Substitutions in a nanobody designed against a Campylobacter acetyltransferase

The target was a GNAT family acetyltransferase from Campylobacter, with the sequence: MKFIFKHFSSLSVSEFYEIIRLRIKIFVVEQKCAYEECDEKDKDAYFLMVLSDDAQLVGTLRILKRGVSFPQISIGRVAVDARYRGQRIARQMLEAAINFYC

The starting binder was a nanobody (VHH), numbered sequentially along its chain: EVQLVESGGGLVQAGGSLRLSCAASGSIGDNDILGWYRQAPGKQRVVVASIDSEDSSNYSNSVKGRFTISRDNAKNTVYLQMNSLKPEDTAVYYCWLFGYGYPLYWGQGTQVTVSS

Computed backbone of the complex, before any changes:
């Protein structure tokens, strides 16, 4: 698997489409959370993309700068494809985010 | 809202042991993921260990077999047992906490110094 960090301004349209598709699949379709997925905070966030060996997006999270949601840096929108579920992928994603921003 | 306070650091000779503790001011949830990272002077931060809600742990290659992470939810505490310490383990150690209902937290750190 490949872990890639990009700021919103560096994402291609296709990359952001895939991120939103995965978030909607997990939060709206699976978890039935009926709230607005795009909350404007994405526009100045960093994103982790976890790609499988065949380049499919299987995991994502976003990192918000200090002062956006909390005084601290925050991580949210953590989504993992059902085929890769388990605390190991989410934990690896969080560890990568800590190393990246810290 | 949540504060993390690390303790248990100190000066120890190579081959020695230390047990680090990280006390949380709020509750540690059953789904929270906890861990430790360290930073030596002039070096990049390195995640050392993590533990999930099912007590499944993960370690960096440099500490496997020597360090053990554990958690005690009743005491709101996570521990790092460090055995067979080496001079290269000298660093400030920080615990971190991630829960889906709040931001990523980390503490102010505790110094570990391993003398040869």
């Amino acid at each position: 698997m490949k872990f890639i960090f990009k700021h919103f301004s560096s994402l291609s349209v296709s990359e952001f489409y895939e991120i939103i598709r995965l978030r909607i699949k997990i939060f709206v379709v699976e978890q039935k959370c009926a709230y607005e997925e795009c909350d404007e905070k994405d526009k100045d966030a960093y994103f982790l993309m976890v790609l499988s060996d065949d380049a499919q997006l299987v995991g994502t999270l976003r990192i918000l700068k200090r002062g956006v949601s909390f005084p601290q840096i925050s991580i949210g929108r953590v989504a993992v494809d059902a085929r890769y579920r388990g605390q190991r992928i989410a934990r690896q994603m969080l560890e990568a985010a800590i190393n990246f921003y810290c | 809202e949540v504060q993390l306070v690390e303790s248990g650091g100190g000066l120890v000779q190579a081959g020695g042991s230390l047990r680090l503790s990280c006390a949380a001011s709020g509750s540690i949830g059953d789904n929270d993921i906890l861990g430790w990272y360290r930073q030596a002077p002039g070096k990049q931060r390195v995640v050392v260990a993590s533990i999930d809600s099912e007590d499944s742990s993960n370690y960096s290659n440099s500490v496997k077999g020597r360090f053990t992470i554990s958690r005690d939810n009743a005491k709101n505490t996570v521990y790092l047992q460090m055995n067979s310490l080496k001079p290269e383990d000298t660093a400030v150690y920080y615990c971190w906490l991630f829960g889906y209902g709040y931001p990523l937290y980390w503490g102010q750190g505790t110094q570990v110094t391993v003398s040869s």

All structures and outcomes described here were computed, and none rests on a binding measurement.

The first round introduced Y102S into the binder's CDR3, and predicted affinity increased greatly. The starting nanobody could not be placed reliably on the target, whereas the variant could. Ser102 itself made no consistent contact, so the benefit may have come from removing a bulky ring that hindered the loop's approach. This variant became the working design.

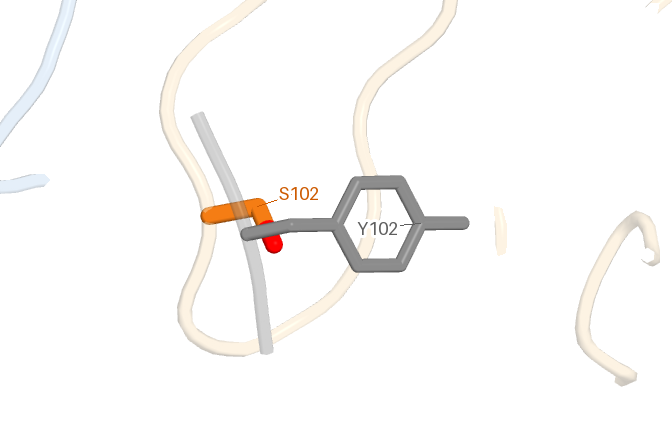
The binder's Y102S site with the two designs superimposed, the old side chain gray and the new one orange; target residues, blue in close-ups, are too distant to appear here. Each close-up shows one of several predicted models, with close polar atoms joined by dashes; the text goes by what most predictions agree on, which may be fewer bonds.

In the second round, S57T in CDR2 left predicted affinity essentially unchanged. Serine and threonine alike only grazed the target's Arg91, so the added methyl group apparently had little to act on. Ser57 was retained.

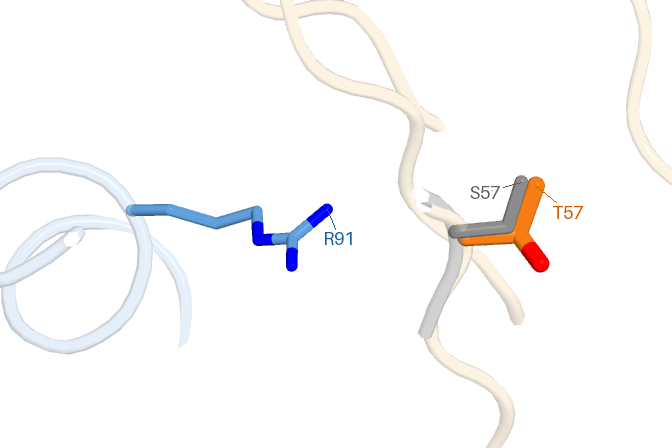
The binder's S57T substitution beside target Arg91.

S56L, at the neighbouring position, scored far below the working design. Both residues made a hydrogen bond from their backbone to the target's Arg91, and leucine added packing against target Arg88. Elsewhere, however, the binder's framework residue Arg45 lost its hydrogen bond to the backbone of target Ile98. A hydrophobic side chain may have been a poor match for this charged patch despite the extra contact.

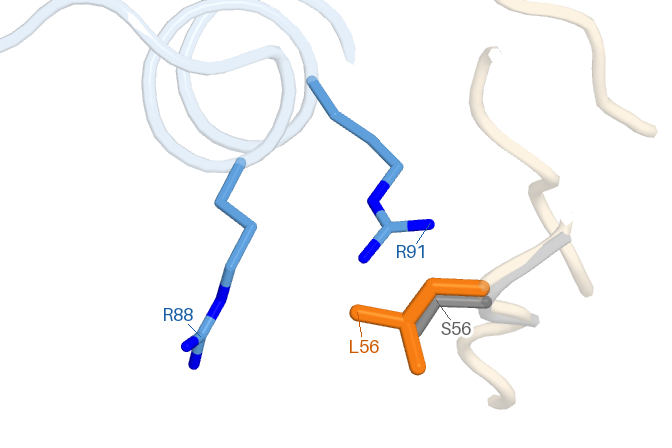
S56L in the binder, with Arg88 and Arg91 of the target.

The fourth round tested S50L, also in CDR2, which was predicted to weaken binding severely. Ser50 had rested against Arg91 and formed a hydrogen bond with Glu95, both on a target helix. With leucine, no reliable binding arrangement emerged. Leucine is larger and has no hydroxyl, and either difference could have upset a close polar fit.

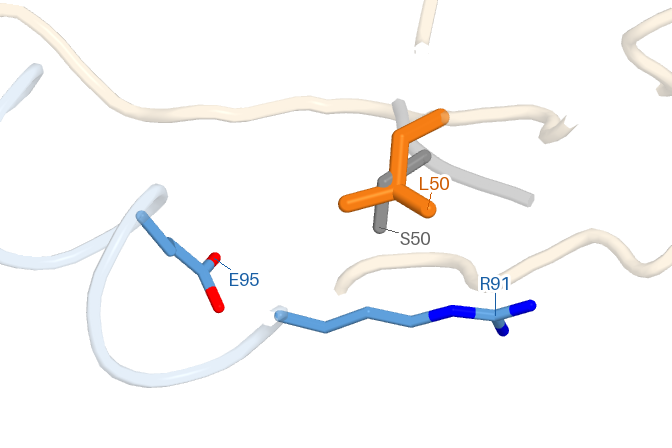
The binder's S50L substitution, with target Arg91 and Glu95.

With F98V in CDR3, predicted affinity decreased. The binder's Phe98 had packed against target Val78 and Leu94, whereas valine touched Leu94 and Ile98. The nanobody shifted, so that its Ile33 left target Ala90 and its Tyr37 left target Ile98. Its Arg45 also lost the hydrogen bond to the Ile98 backbone and came against the target's terminal Cys102. The aromatic ring probably supplied a reach across this hydrophobic surface that valine lacked.

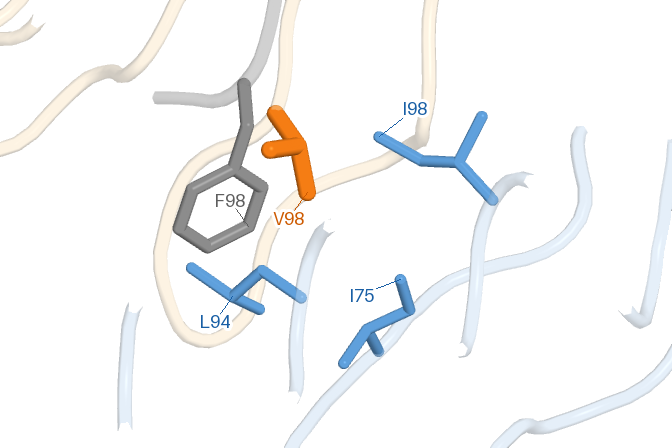
F98V in the superimposed binders, with target Ile75, Leu94 and Ile98.

The sixth round returned to CDR2 with S50K, and the variant scored far below the working design. Where Ser50 had engaged target Arg91 and Glu95, lysine left the nanobody without a dependable placement. Although lysine could in principle pair with the glutamate, its length was probably hard to accommodate, and its charge may have been unwelcome beside the arginine.

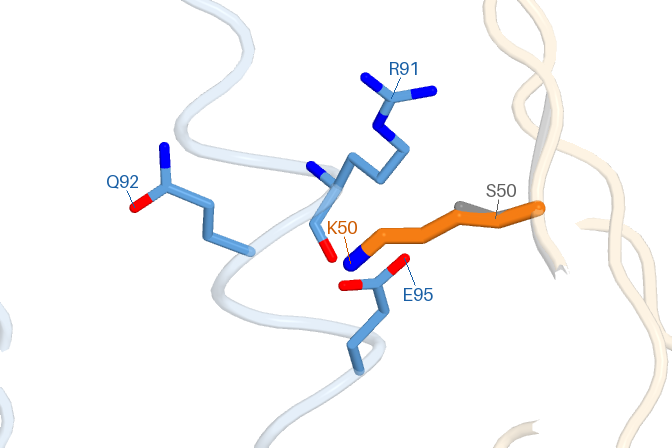
S50K in the superimposed binders, with target Arg91, Gln92 and Glu95.

S50N, tried next, was predicted to weaken binding. Asparagine formed hydrogen bonds with both Arg91 and Glu95 of the target, but the nanobody moved. It gained contacts with target Ile75 and Cys102, while its Ile33 lost target Ala90 and its Tyr37 and Arg45 lost contacts with target Ile98. This suggested that even a suitably polar group, if larger than serine, was accommodated at a cost to the wider interface.

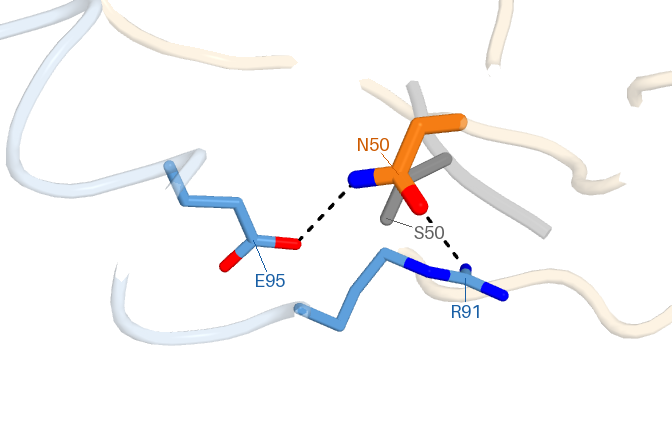
The binder's S50N substitution next to target Arg91 and Glu95.

In the eighth round, N58G in CDR2 lowered predicted affinity. Asn58 had been hydrogen bonded to target Glu95, while glycine, having no side chain, made only marginal contact with target Arg91. The binder again slipped, giving up the same contacts with target Ala90 and Ile98, although its Ser50 gained some with Arg91 and Glu95. The asparagine's bond plausibly helped to hold CDR2 in register on the helix.

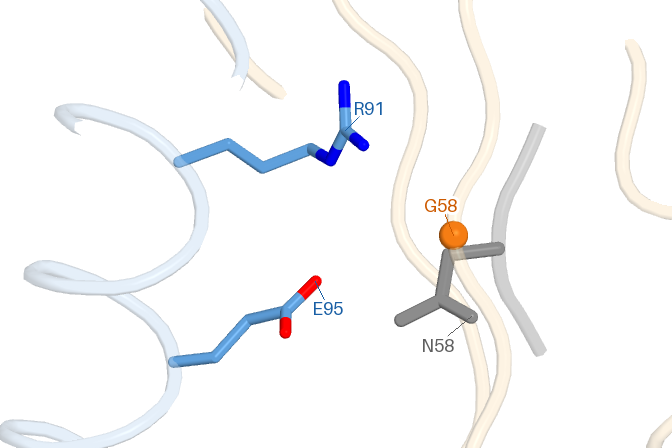
N58G in the binder, shown with target Arg91 and Glu95.

The ninth round made the CDR3 substitution L104V, which scored above the working design. Leu104 had formed a main-chain hydrogen bond with Ile75, on a target strand, and packed against both Ile75 and target Ile98. Valine kept the interactions with Ile75 but no longer reached Ile98. The binder's Trp106 now packed there and also bonded to the backbone of target Ile73, suggesting that the shorter side chain had made room for it. A salt bridge between binder Glu54 and target Arg88 was lost. L104V joined Y102S in the working design.

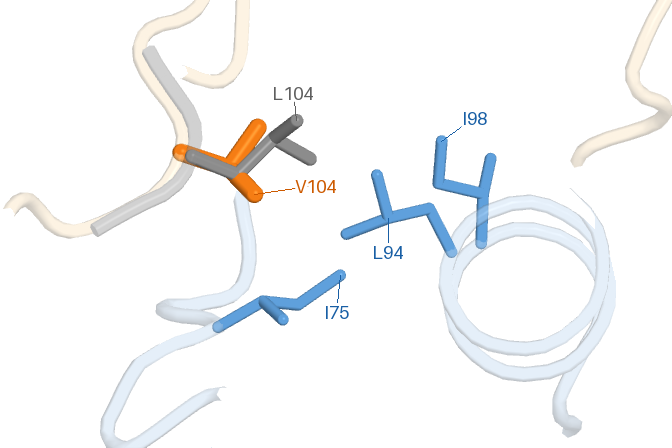
The binder's L104V substitution among target Ile75, Leu94 and Ile98.

On this background, S50D caused a large decrease in predicted affinity. Aspartate formed a salt bridge with target Arg91, but it replaced serine's hydrogen bond to target Glu95 with a close approach of two negative charges. The binder shifted, and its Ile33 and Arg45 lost contacts with target Ala90, Ile73 and Ile98. Repulsion and added bulk probably outweighed the new ion pair.

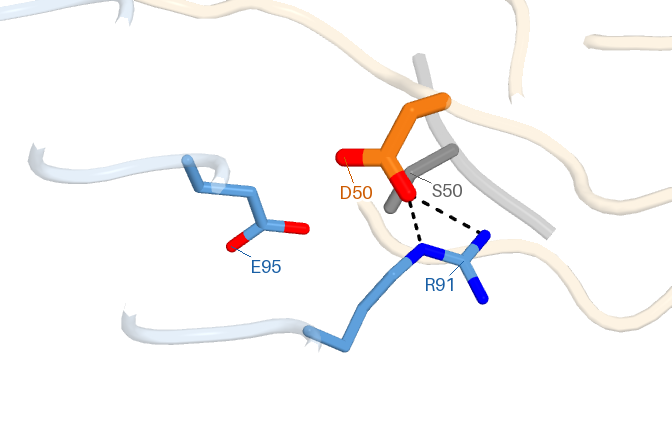
S50D in the binder, with Arg91 and Glu95 of the target.

The eleventh round examined S50T, which was predicted to weaken binding greatly. Threonine retains the hydroxyl with which Ser50 bonded to target Glu95, yet the variant could not be positioned with confidence. Since the two residues differ by only a methyl group, the result pointed to very limited space beside target Arg91, or to an intolerance of branching near the backbone.

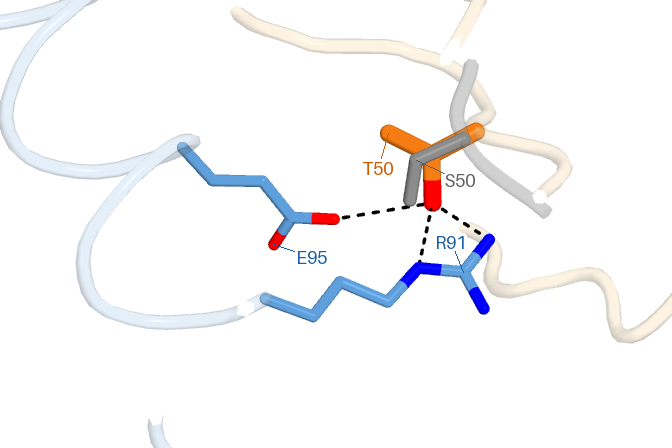
The binder's S50T substitution beside target Arg91 and Glu95.

D52Y, further along CDR2, scored far below the working design. Asp52 had formed salt bridges with target Arg88 and Arg91. Tyrosine still packed against Arg91 and found hydrogen bonds to its backbone and to target Glu95, but the salt bridges were gone, and the displaced binder lost packing through Ile33 and Tyr37. A large neutral ring seemed unable to replace a compact negative charge next to these arginines.

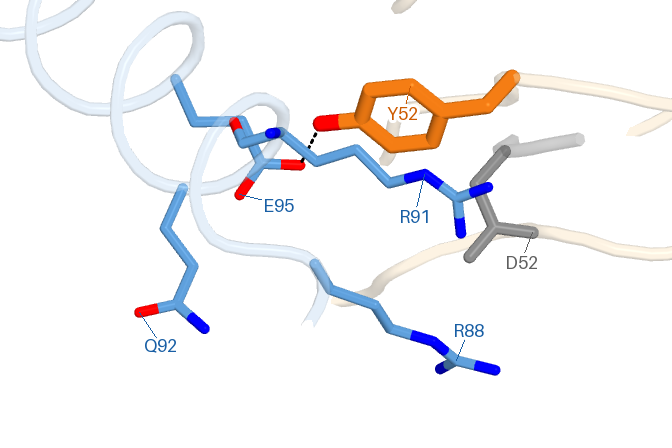
D52Y in the binder, with target Arg88, Arg91, Gln92 and Glu95.

When Y100Q was introduced into CDR3, predicted affinity decreased sharply. The binder's Tyr100 had lain against target Ala90, whereas glutamine found no stable partner. The nanobody moved, and its Ile33, Tyr37 and Arg45 lost their packing on target Ala90, Ile98 and Ile73, respectively. The ring may have supported the shape of the loop as well as touching the target.

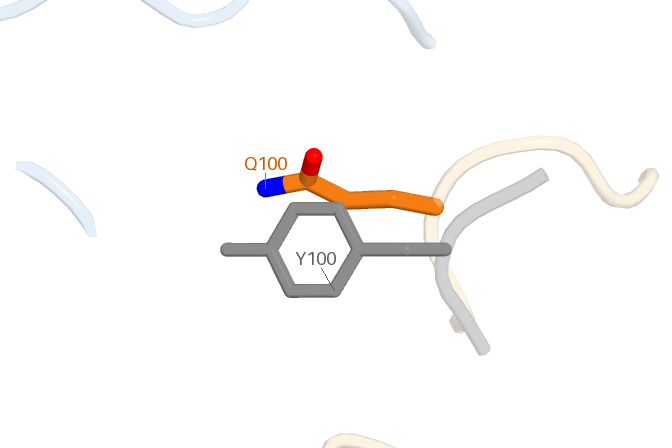
The Y100Q site in the superimposed binders, with no target residue near enough to be drawn.

In the fourteenth round, N58W was predicted to weaken binding. Tryptophan packed against target Glu95 but did not reproduce the hydrogen bond made by Asn58. Taken with the glycine variant, this implied that the glutamate was better served by a polar partner than by either an empty space or a broad aromatic surface.

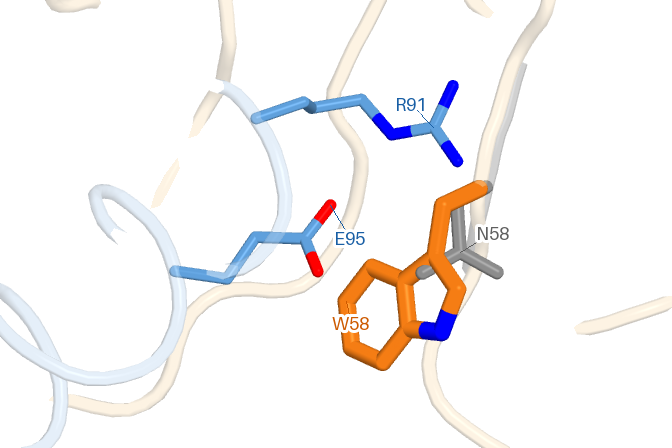
The binder's N58W substitution, with target Arg91 and Glu95.

The CDR2 substitution I51W scored below the working design. Both side chains were at the very edge of contact with target Arg91, and the binder's Asp52 and Ser56 actually gained packing against target Arg88. The contacts therefore did not explain the result.

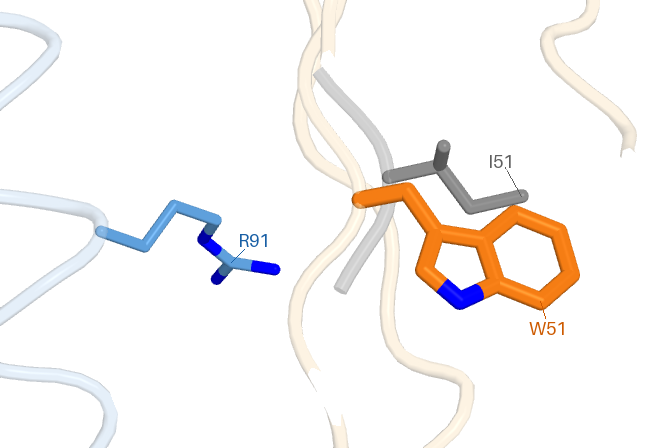
I51W in the binder, shown with target Arg91.

E54F, in the sixteenth round, made no appreciable difference to predicted affinity. Glu54 had already lost its salt bridge when L104V was adopted, and phenylalanine likewise made no lasting contact. New packing between binder Tyr94 and target Pro71 brought no evident benefit, and the substitution was not kept.

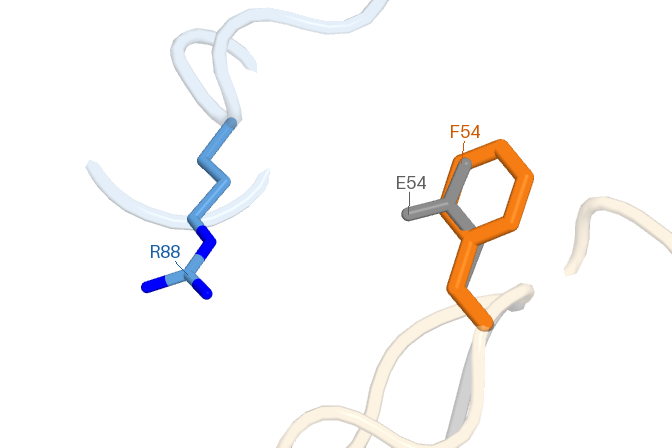
The binder's E54F substitution, with target Arg88.

The seventeenth round placed P103N in CDR3, and predicted affinity increased. Proline had only brushed target Ile75 and Gly76, and asparagine did much the same while also approaching target Arg77. The larger change was at the binder's adjacent Ser102, which now made main-chain hydrogen bonds with target Arg77 and Val78 and bonded through its hydroxyl to the Arg77 backbone. Removing proline's rigid ring probably let the loop lie along the target's main chain, although binder Tyr100 lost its packing on target Ala90. P103N was carried into the working design.

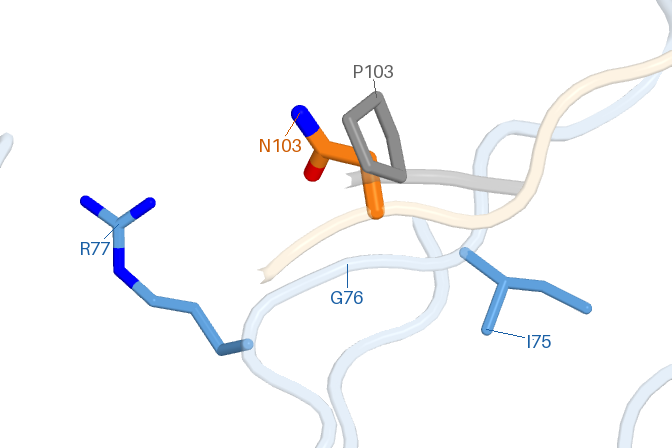
P103N in the binder, alongside target Ile75, Gly76 and Arg77.

S53Y, in CDR2, was then predicted to weaken binding by a wide margin. Ser53 had been in faint contact with target Arg88, and tyrosine made no persistent contact at all. The binder's Ser102 lost its side-chain hydrogen bond to the backbone of target Arg77, but this distant change hardly accounted for so large an effect. Ser53 was retained.

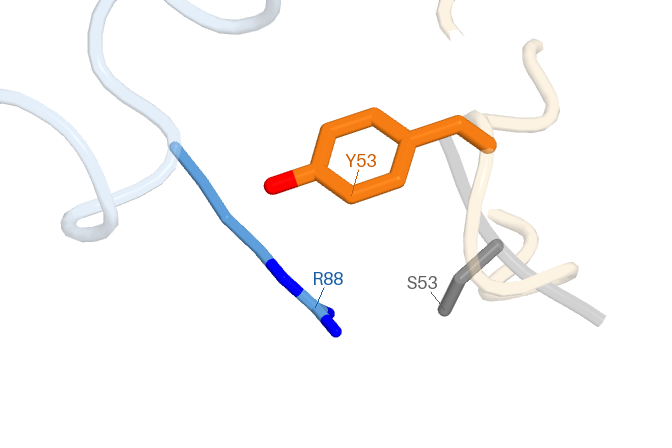
The binder's S53Y substitution, with target Arg88.

The best design overall combined Y102S, L104V and P103N, scored far above the starting nanobody and had a confidently predicted interface. Its sequence was: EVQLVESGGGLVQAGGSLRLSCAASGSIGDNDILGWYRQAPGKQRVVVASIDSEDSSNYSNSVKGRFTISRDNAKNTVYLQMNSLKPEDTAVYYCWLFGYGSNVYWGQGTQVTVSS

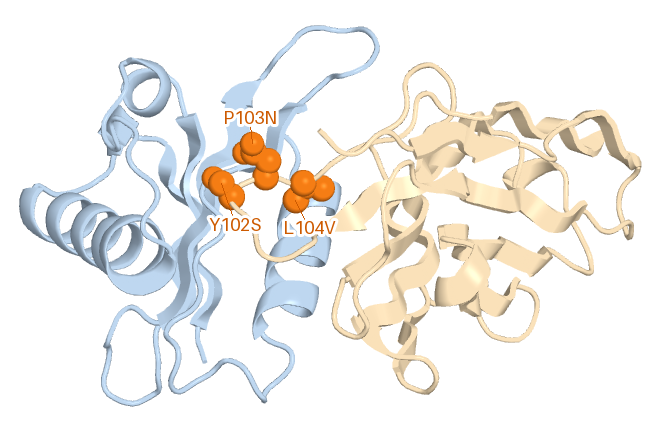
The whole final complex, with the target pale blue, the binder pale orange and the side chains that differ from the start as orange spheres.

Taken together, the predictions favored a binder whose CDR3 could pair with the target's backbone from Ile75 to Val78. Serine at binder position 102, asparagine in place of proline at 103 and a compact valine at 104 suited this stretch, apparently by letting the main chain and neighbouring residues settle against it. The adjoining hydrophobic surface, including target Ile75, Val78, Ala90, Leu94 and Ile98, was covered by the binder's Ile33, Tyr37, Trp96, Phe98 and Trp106, while framework residues Gln39, Gln44, Arg45 and Val47 added hydrogen bonds. Of these residues, only Phe98 was varied, and its ring was preferred to valine. Tyrosine was similarly preferred to glutamine at binder position 100.

Opposite the target's charged Arg88, Arg91 and Glu95, the predictions favored small, polar side chains in CDR2: serine at 50, a negatively charged aspartate at 52, serine at 56 and a hydrogen-bonding asparagine at 58. Binder positions 54 and 57 tolerated the substitutions tried without gaining from them. The changes to avoid were any enlargement of Ser50, bulky replacements at positions 51, 52, 53 and 56, and loss of the hydrogen bond from Asn58. New local contacts did not raise predicted affinity when they came with a shift that cost the binder its existing contacts with target Ala90 and Ile98.